# A nanobody on the loops of a GDSL-type esterase/lipase

The nanobody covered a surface made mostly of loops on a GDSL-type esterase/lipase family protein from Bacteroidota. One stretch presented proline, tryptophan and arginine, and another lysine, aspartate and histidine.

Target sequence: MGHNYIDRGISGQTTSQMLVRFRRDVIDLHPKVVIILAGTNDIAQNTGYISLEDILGNLISMTELAQTHHIKVILCSLTPAYDYPWHRGIQPNIKIPRLNAMIRNYAKKHRVTYVDYFSAMTDGNNGMRAPLSKDGVHPKLAGYKIMEKISSEAIAKLVGK

Starting nanobody: QVQLVESGGGSVQAGGSLRLSCAASGVTDSFSFMGWFRQAPGKQREFVAAIFDDGDYIYYADSVKGRFTITRDNAKNTMYLQMDSLKPEDTAVYYCNAAKYGSSGRYYDYWGQGTQVTVSS

The predicted pose of the binder on its target:
């Protein structure tokens, strides 16, 4: 993998917040590839309620904006979370798989690279395996190593064309 | 035996400031998460602010963003909530919470007894 790619992910920002800053944070930096992992903070309602359809809409808008500027896009599944300790009962265990299916379907239809972290990290009950996270939401080193391996393979295939 | 003890509550005029502290004692492994919740009379307990064990992830309720700051001193096992620009709506009992994430995918919670914050108009 060469240089000049940008990760946008688990930073405490919603997809709406990321979209508003996308020109400054991504477009103006002229990367070859942008990797978009977002939606956890939206599902947690960190900026209020947003539907899964509107979350996808924000991801689509960022994808189209990047493509218009000749930036290749990798869309990522959200990572598993059974619940959010700061917003108990929101049911990310149901919502994350639904959003992941929507992202995957969009990516397939529009030939956007999709990487699946969820399947590699789940405990089989839509939560994150305990060795991969101290808090059930944020990966620790073991979880990031899994994600980095998957992403590096996707970047190499995308850029090496 | 884990115990959480809040301090720093009190009465203040609108626009003023208070600083809450939550000291954890007992034999503890690292908490996955520490946070503040509050409950006003006749309302359900609501989330205020949270900080994860390494400080890399901090969350605030919309109603307090820009006015409250959560910090954590791991050496002292103490969490703080700096509350600035206080409003009468902030009047509540404030509870310290700490949680461990278990291998079963469940959180094991600890709660303090609460400290009263009263903001006069």
């Amino acid at each position: 993998m060469g240089h000049n790619y940008i990760d946008r992910g688990i930073s405490g920002q919603t997809t709406s917040q990321m979209l508003v800053r996308f020109r400054r944070d991504v477009i103006d930096l002229h990367p070859k590839v942008v990797i978009i992992l977002a939606g956890t903070n939206d599902i947690a309602q960190n900026t209020g309620y947003i539907s899964l359809e509107d979350i996808l809409g924000n991801l689509i808008s960022m994808t189209e904006l990047a493509q218009t500027h000749h930036i290749k896009v990798i869309l990522c599944s959200l990572t598993p979370a059974y619940d959010y300790p700061w917003h108990r009962g929101i049911q990310p265990n149901i919502k994350i798989p639904r959003l992941n299916a929507m992202i995957r379907n969009y990516a397939k239809k529009h030939r956007v690279t999709y990487v699946d972290y969820f399947s590699a990290m789940t405990d089989g009950n839509n939560g994150m395996r305990a060795p991969l996270s101290k808090d059930g939401v944020h990966p620790k080193l073991a979880g990031y190593k899994i994600m980095e391996k998957i992403s590096s393979e996707a970047i190499a295939k995308l850029v090496g064309k | 035996q884990v115990q959480l003890v809040e301090s720093g509550g009190g009465s203040v005029q609108a626009g003023g400031s208070l600083r809450l502290s939550c000291a954890a004692s007992g034999v503890t492994d690292s908490f996955s998460f520490m946070g503040w919740f509050r409950q006003a009379p006749g309302k359900q307990r609501e989330f205020v602010a949270a900080i994860f064990d390494d400080g890399d992830y901090i969350y605030y309720a919309d109603s307090v963003k820009g006015r409250f700051t959560i910090t954590r001193d791991n050496a002292k096992n103490t969490m703080y909530l700096q509350m600035d620009s206080l409003k009468p709506e902030d009047t509540a009992v404030y509870y310290c919470n700490a949680a461990k994430y278990g291998s079963s995918g469940r959180y094991y919670d600890y709660w303090g007894q609460g400290t009263q914050v009263t903001v006069s108009s």

All structures and binding effects here were computed and would need experiments to confirm them. Numbering runs sequentially along each chain, without an antibody scheme. Each mutant was built on the working design, the best nanobody up to that point.

## Y101V+G102K+Y107D

In CDR3, Y101 and Y107 hydrogen-bonded to the target backbone at M128 and D135, respectively, while G102 had no stable contact. This mutant was flagged as probably binding far more loosely than the starting design. No reliable pose emerged, perhaps because both aromatic rings were gone.

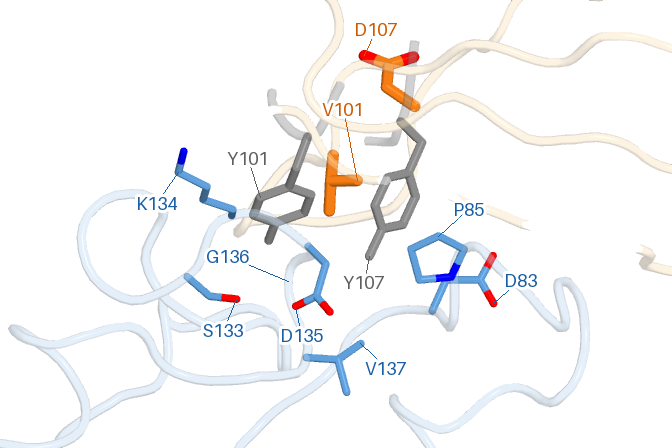
Y101V and Y107D near target P85, K134 and D135, with old side chains gray, new ones orange and target residues blue. Throughout, dashed lines are the polar contacts of just the one model drawn; some don't hold up in repeat predictions, and the text doesn't count them.

## F52L

F52 in CDR2 lay against target P85, W86, D135 and H138. F52L strengthened predicted binding and became the working design. Leucine kept only target W86 and D135, and binder D53 lost its salt bridge to target K134, so the contacts did not explain the gain.

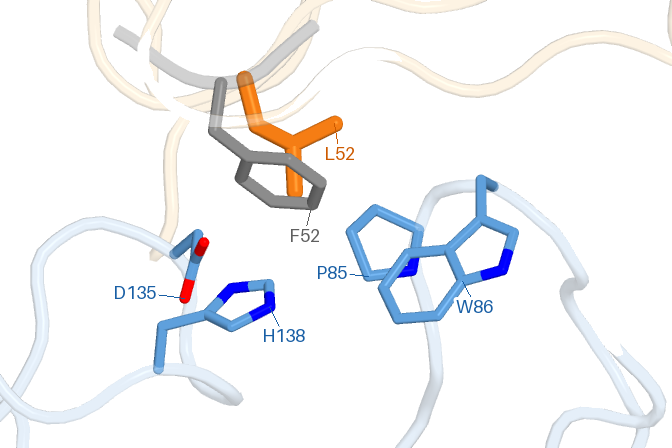
F52L beside target P85, W86, D135 and H138.

## D109N

D109 in CDR3 formed a salt bridge with target R88. As for D109N, it was predicted to bind far more loosely. The complex could not be modelled with confidence. Asparagine is similar in size but neutral, suggesting that the charge mattered.

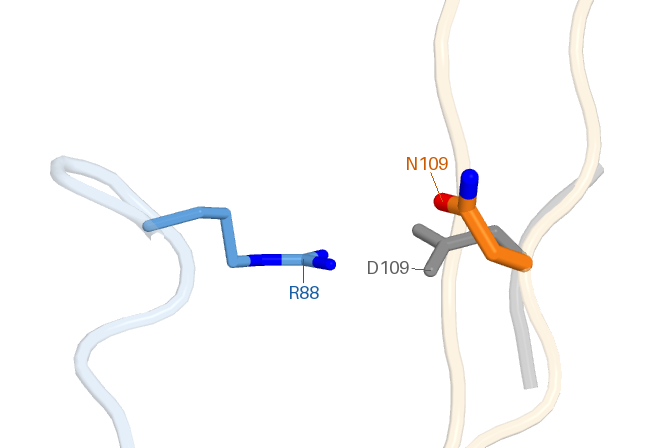
D109N near target R88, overlaid on the earlier pose.

## A50V+Y57K+Y59I

In CDR2, A50 grazed target W86, Y57 rested on target H138, and Y59 contacted both. Compared with the working design, this mutant showed a gain in predicted affinity, and all three changes were carried forward.

V50 brushed target P85 and W86, K57 stayed on target H138, and I59 kept target W86 without the former hydrogen bond to H138. Binder F33 and N97 newly engaged target R88. The nanobody may have settled better against that loop, though this mutant could not separate the changes.

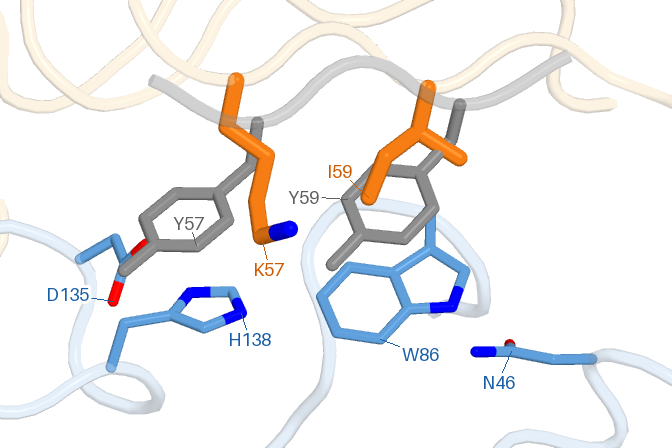
Y59I and Y57K near target N46, W86 and H138.

## F33P

F33 in CDR1 sat against target P85, R88 and D135. F33P greatly weakened predicted binding. Proline reached only P85, and binder S32 and N97 lost their hydrogen bonds to the target. Lost aromatic surface and a constrained backbone may both have contributed.

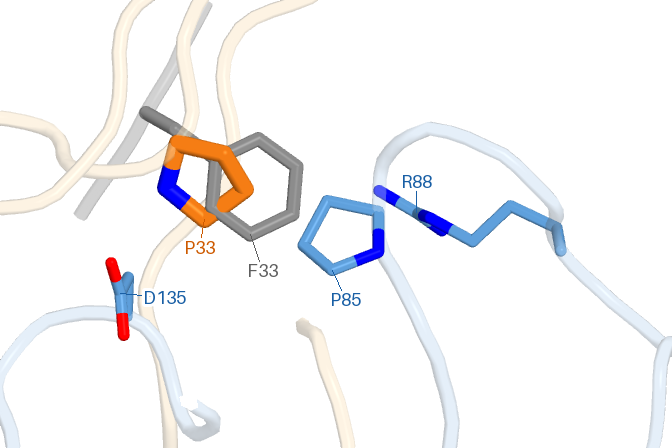
F33P beside target P85, R88 and D135.

## Y107N

Binder Y107 nestled among target D83, P85, R88 and D135, hydrogen-bonding to the backbone of both aspartates. For the Y107N mutant, computed binding was much weaker than the working design's. No dependable pose was found; asparagine probably lacked the reach to span both target loops.

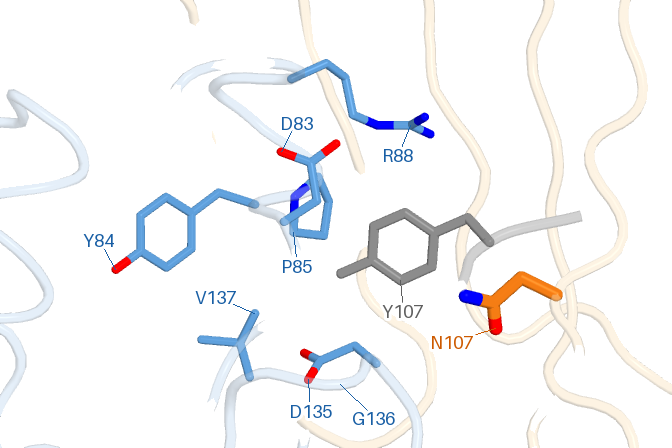
Y107N near target D83, P85, R88 and D135, overlaid on the earlier pose.

## F33W+G102Q+S103L

Binder F33 contacted target P85, R88 and D135, while G102 and S103 in CDR3 skimmed target A130. The combination was flagged as probably much looser than the working design. W33 kept the same partners, but Q102 and L103 found none, and binder Y101, R106 and Y107 each lost some packing. The added bulk may have displaced CDR3.

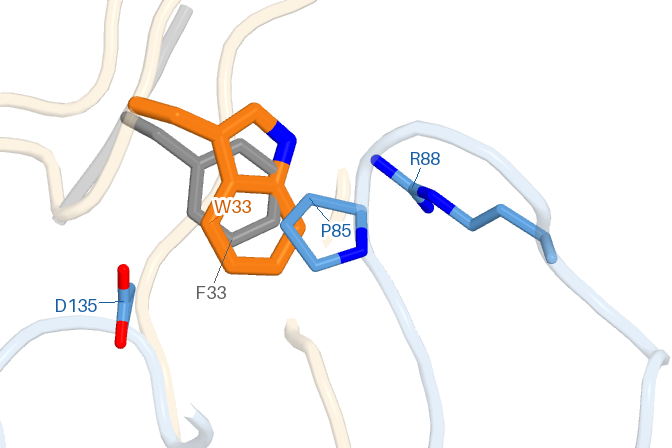
F33W beside target P85, R88 and D135.

## Y101H

Binder Y101 hydrogen-bonded to the backbone of target M128 and lay along A130, K134, D135 and G136. Y101H left predicted binding about unchanged and was not adopted. Histidine kept most contacts, losing target K134 but adding a hydrogen bond to the backbone of target S133. Another polar ring apparently served about as well.

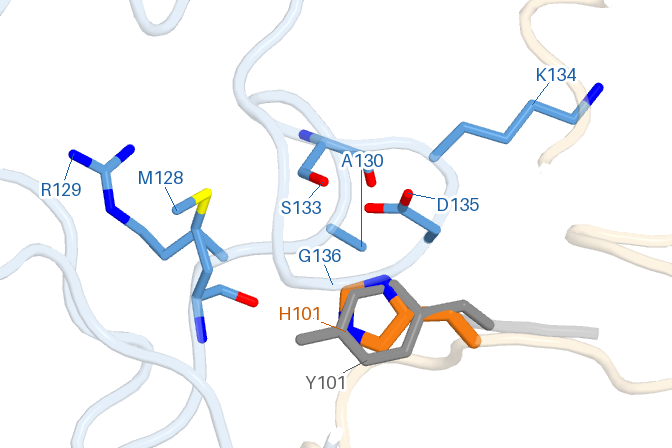
Y101H near target M128, A130, S133 and K134.

## L52T+D54F+G105Q

Binder L52 touched target P85, binder D54 formed a salt bridge with target K134, and G105 in CDR3 grazed target Y82 and D123. With these changes, the nanobody was expected to bind far more loosely. Its placement was uncertain. Loss of the salt bridge or of leucine's packing could have been responsible.

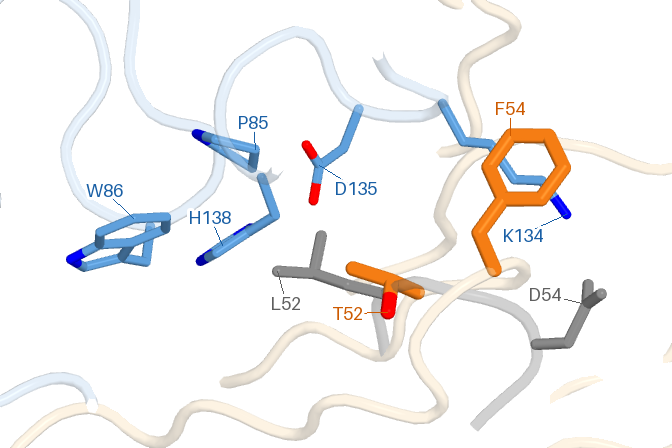
L52T and D54F near target P85 and K134, overlaid on the earlier pose.

## L52R

Binder L52 made a nonpolar contact with target P85. Relative to the working design, L52R showed a large loss of modelled affinity. Arginine formed a salt bridge with target D135 but came close to the positive K134, and binder F33 and N97 let go of target R88. Repulsion and rearrangement probably outweighed the new pairing.

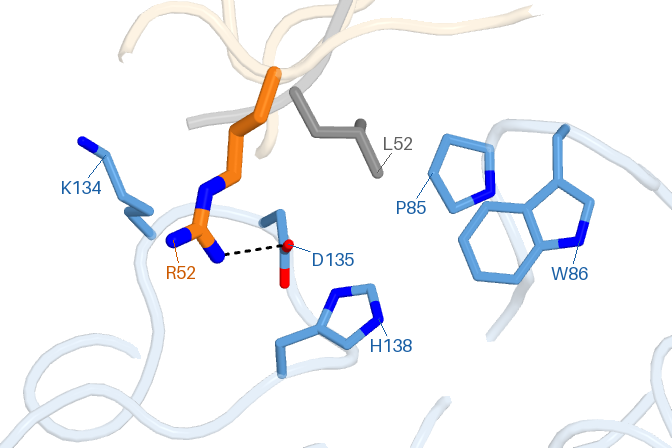
L52R among target P85, K134 and D135.

## F33N+L52Q+G102R

Binder F33 and L52 both leaned on target P85, and binder G102 lightly touched target A130. This mutant's binding was computed to be far weaker than the working design's. It had no convincing pose, possibly because polar amides were poor partners for the proline ring, although the arginine could also have interfered.

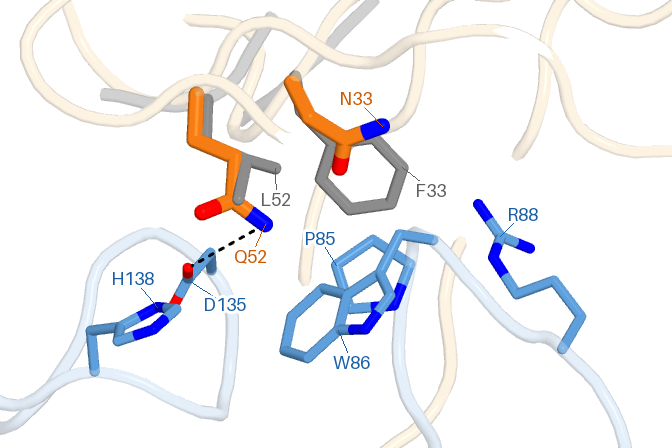
L52Q and F33N near target P85, W86 and R88.

## D54N+Y101Q+Y107P

Binder D54 paired with target K134, while binder Y101 and Y107 hydrogen-bonded to the target backbone. The set was flagged as probably far looser than the working design. No clear binding arrangement emerged, plausibly because a charge and two rings were removed together.

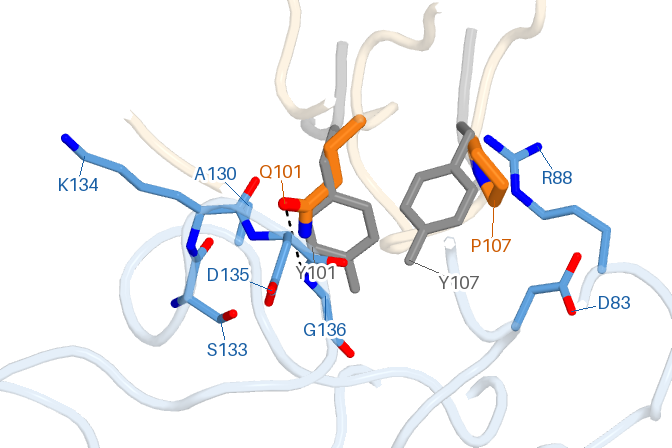
Y101Q and Y107P near target D83, R88, A130 and D135.

## Y107S

Binder Y107 bridged the target loops carrying D83 and D135. Y107S sharply weakened modelled binding, leaving no trustworthy pose. Serine retains a hydroxyl, so this result and Y107N both suggested a need for the ring's length and surface.

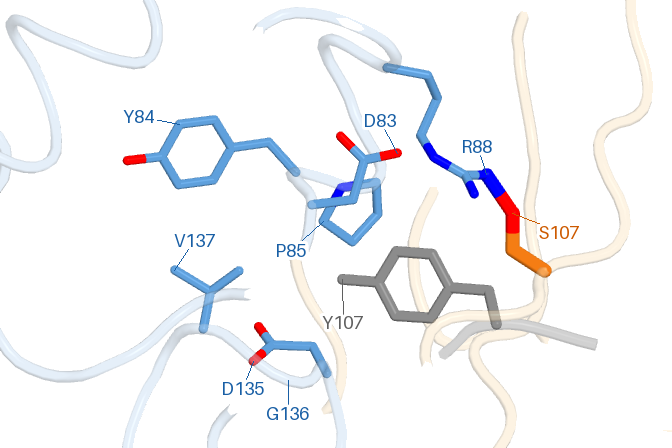
Y107S beside target D83, P85, R88 and D135.

## F33Q+D54L+S103N

Binder F33 rested on target P85, R88 and D135, binder D54 paired with target K134, and binder S103 brushed target A130. As for this combination, predicted binding was much looser. Q33 kept only target P85, adding a backbone hydrogen bond, L54 touched target K134 without a salt bridge, and N103 remained peripheral. The new bond probably could not repay the lost packing and charge.

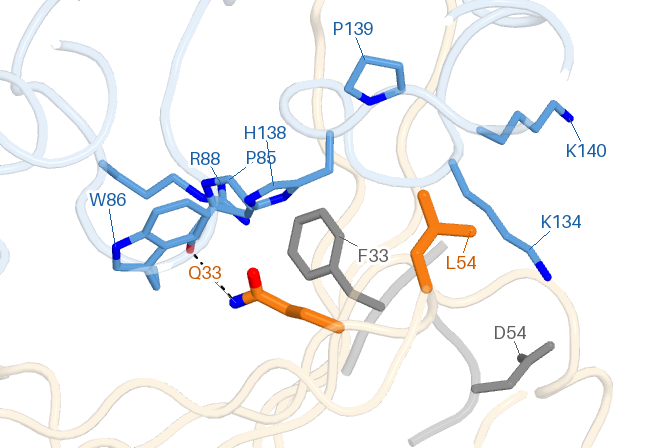
F33Q and D54L near target P85, R88 and K134.

## S32Y

S32 in CDR1 lay against target K134 and hydrogen-bonded to its backbone. Against the working design, S32Y showed a steep drop in computed affinity. The nanobody could not be placed reliably, perhaps because tyrosine was too large for so close an approach.

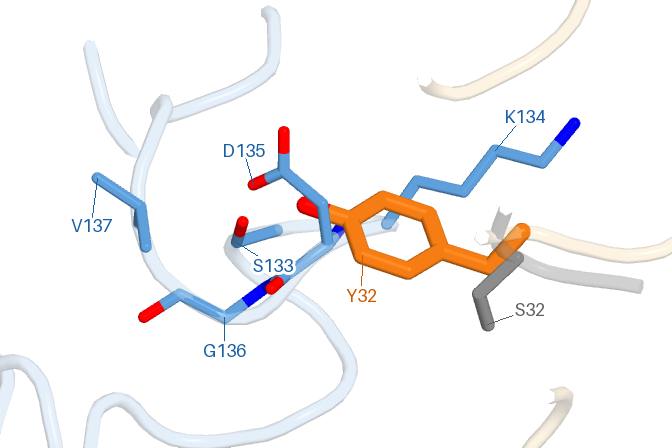
S32Y near target K134 and D135, overlaid on the earlier pose.

## S32T+F33L+K57G

Binder S32 held the backbone of target K134, binder F33 covered target P85, R88 and D135, and binder K57 touched target H138. Here, expected binding was much weaker than the working design's, with no well-defined pose. The CDR1 changes kept their general chemistry, hinting that shape mattered, but K57G could also have been the cause.

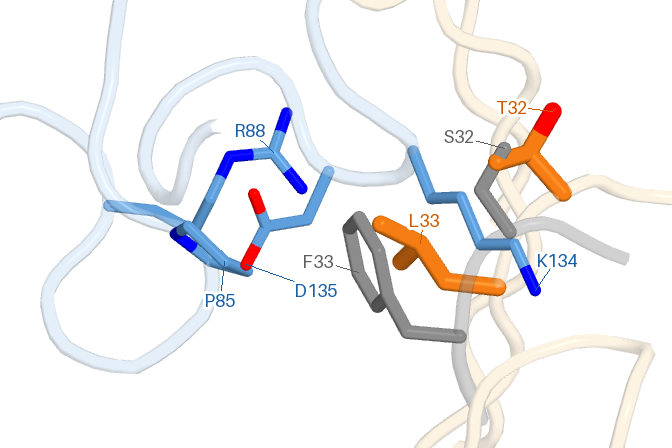
F33L and S32T near target P85, R88, K134 and D135.

## V50A

Binder V50 only brushed target P85 and W86. V50A, restoring the original residue, was flagged as probably far looser than the working design. Alanine made no lasting contact, binder L52 lost target P85, and binder F33 and N97 lost target R88. These were the contacts gained with A50V+Y57K+Y59I, so valine probably worked by positioning its neighbours.

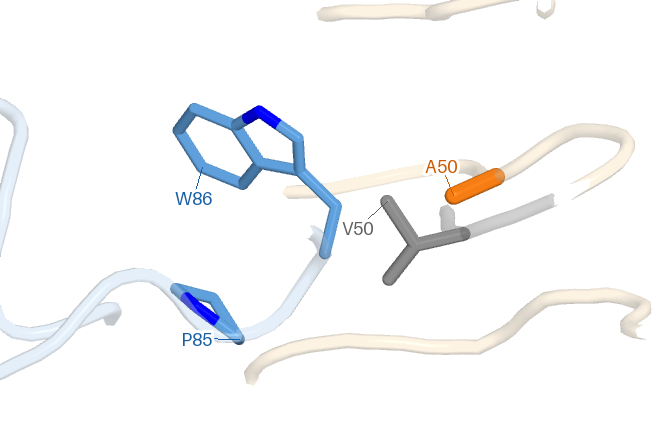
V50A beside target P85 and W86.

## A50V+F52L+Y57K+Y59I

The best design carried these four CDR2 changes. It was predicted to bind far better than the starting nanobody, with a confidently modelled interface.

Final nanobody: QVQLVESGGGSVQAGGSLRLSCAASGVTDSFSFMGWFRQAPGKQREFVAVILDDGDKIIYADSVKGRFTITRDNAKNTMYLQMDSLKPEDTAVYYCNAAKYGSSGRYYDYWGQGTQVTVSS

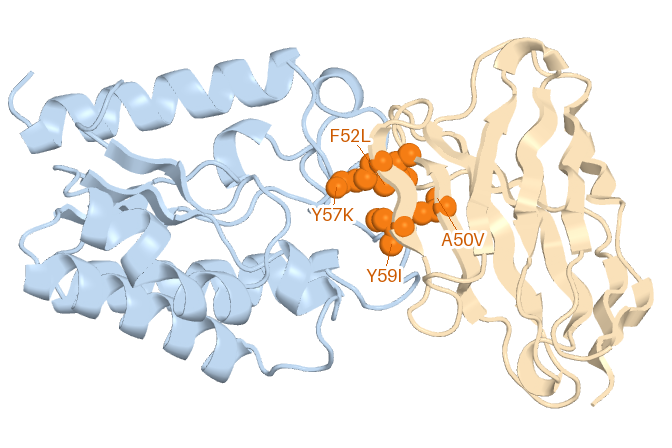
The final complex, with the target pale blue, the binder pale orange and the changed side chains as orange spheres.

## What this target wants from a binder

The predictions favored rings that both pack and hydrogen-bond to the target backbone: tyrosine at binder position 107, and tyrosine or histidine at 101. Around target P85 and W86 they favored nonpolar side chains of suitable size, with phenylalanine at binder 33, valine over alanine at 50, and leucine over phenylalanine at 52. Binder K57 and I59 were compatible but never tested alone.

Target R88 was best served by an acid at binder 109, and target K134 by a small hydrogen-bonding residue at binder 32. Binder D54 also paired with that lysine, although it was only changed in combinations.

The predictions argued against shortening binder Y107, neutralizing D109, shrinking V50, or placing a large ring at 32, proline at 33 or arginine at 52.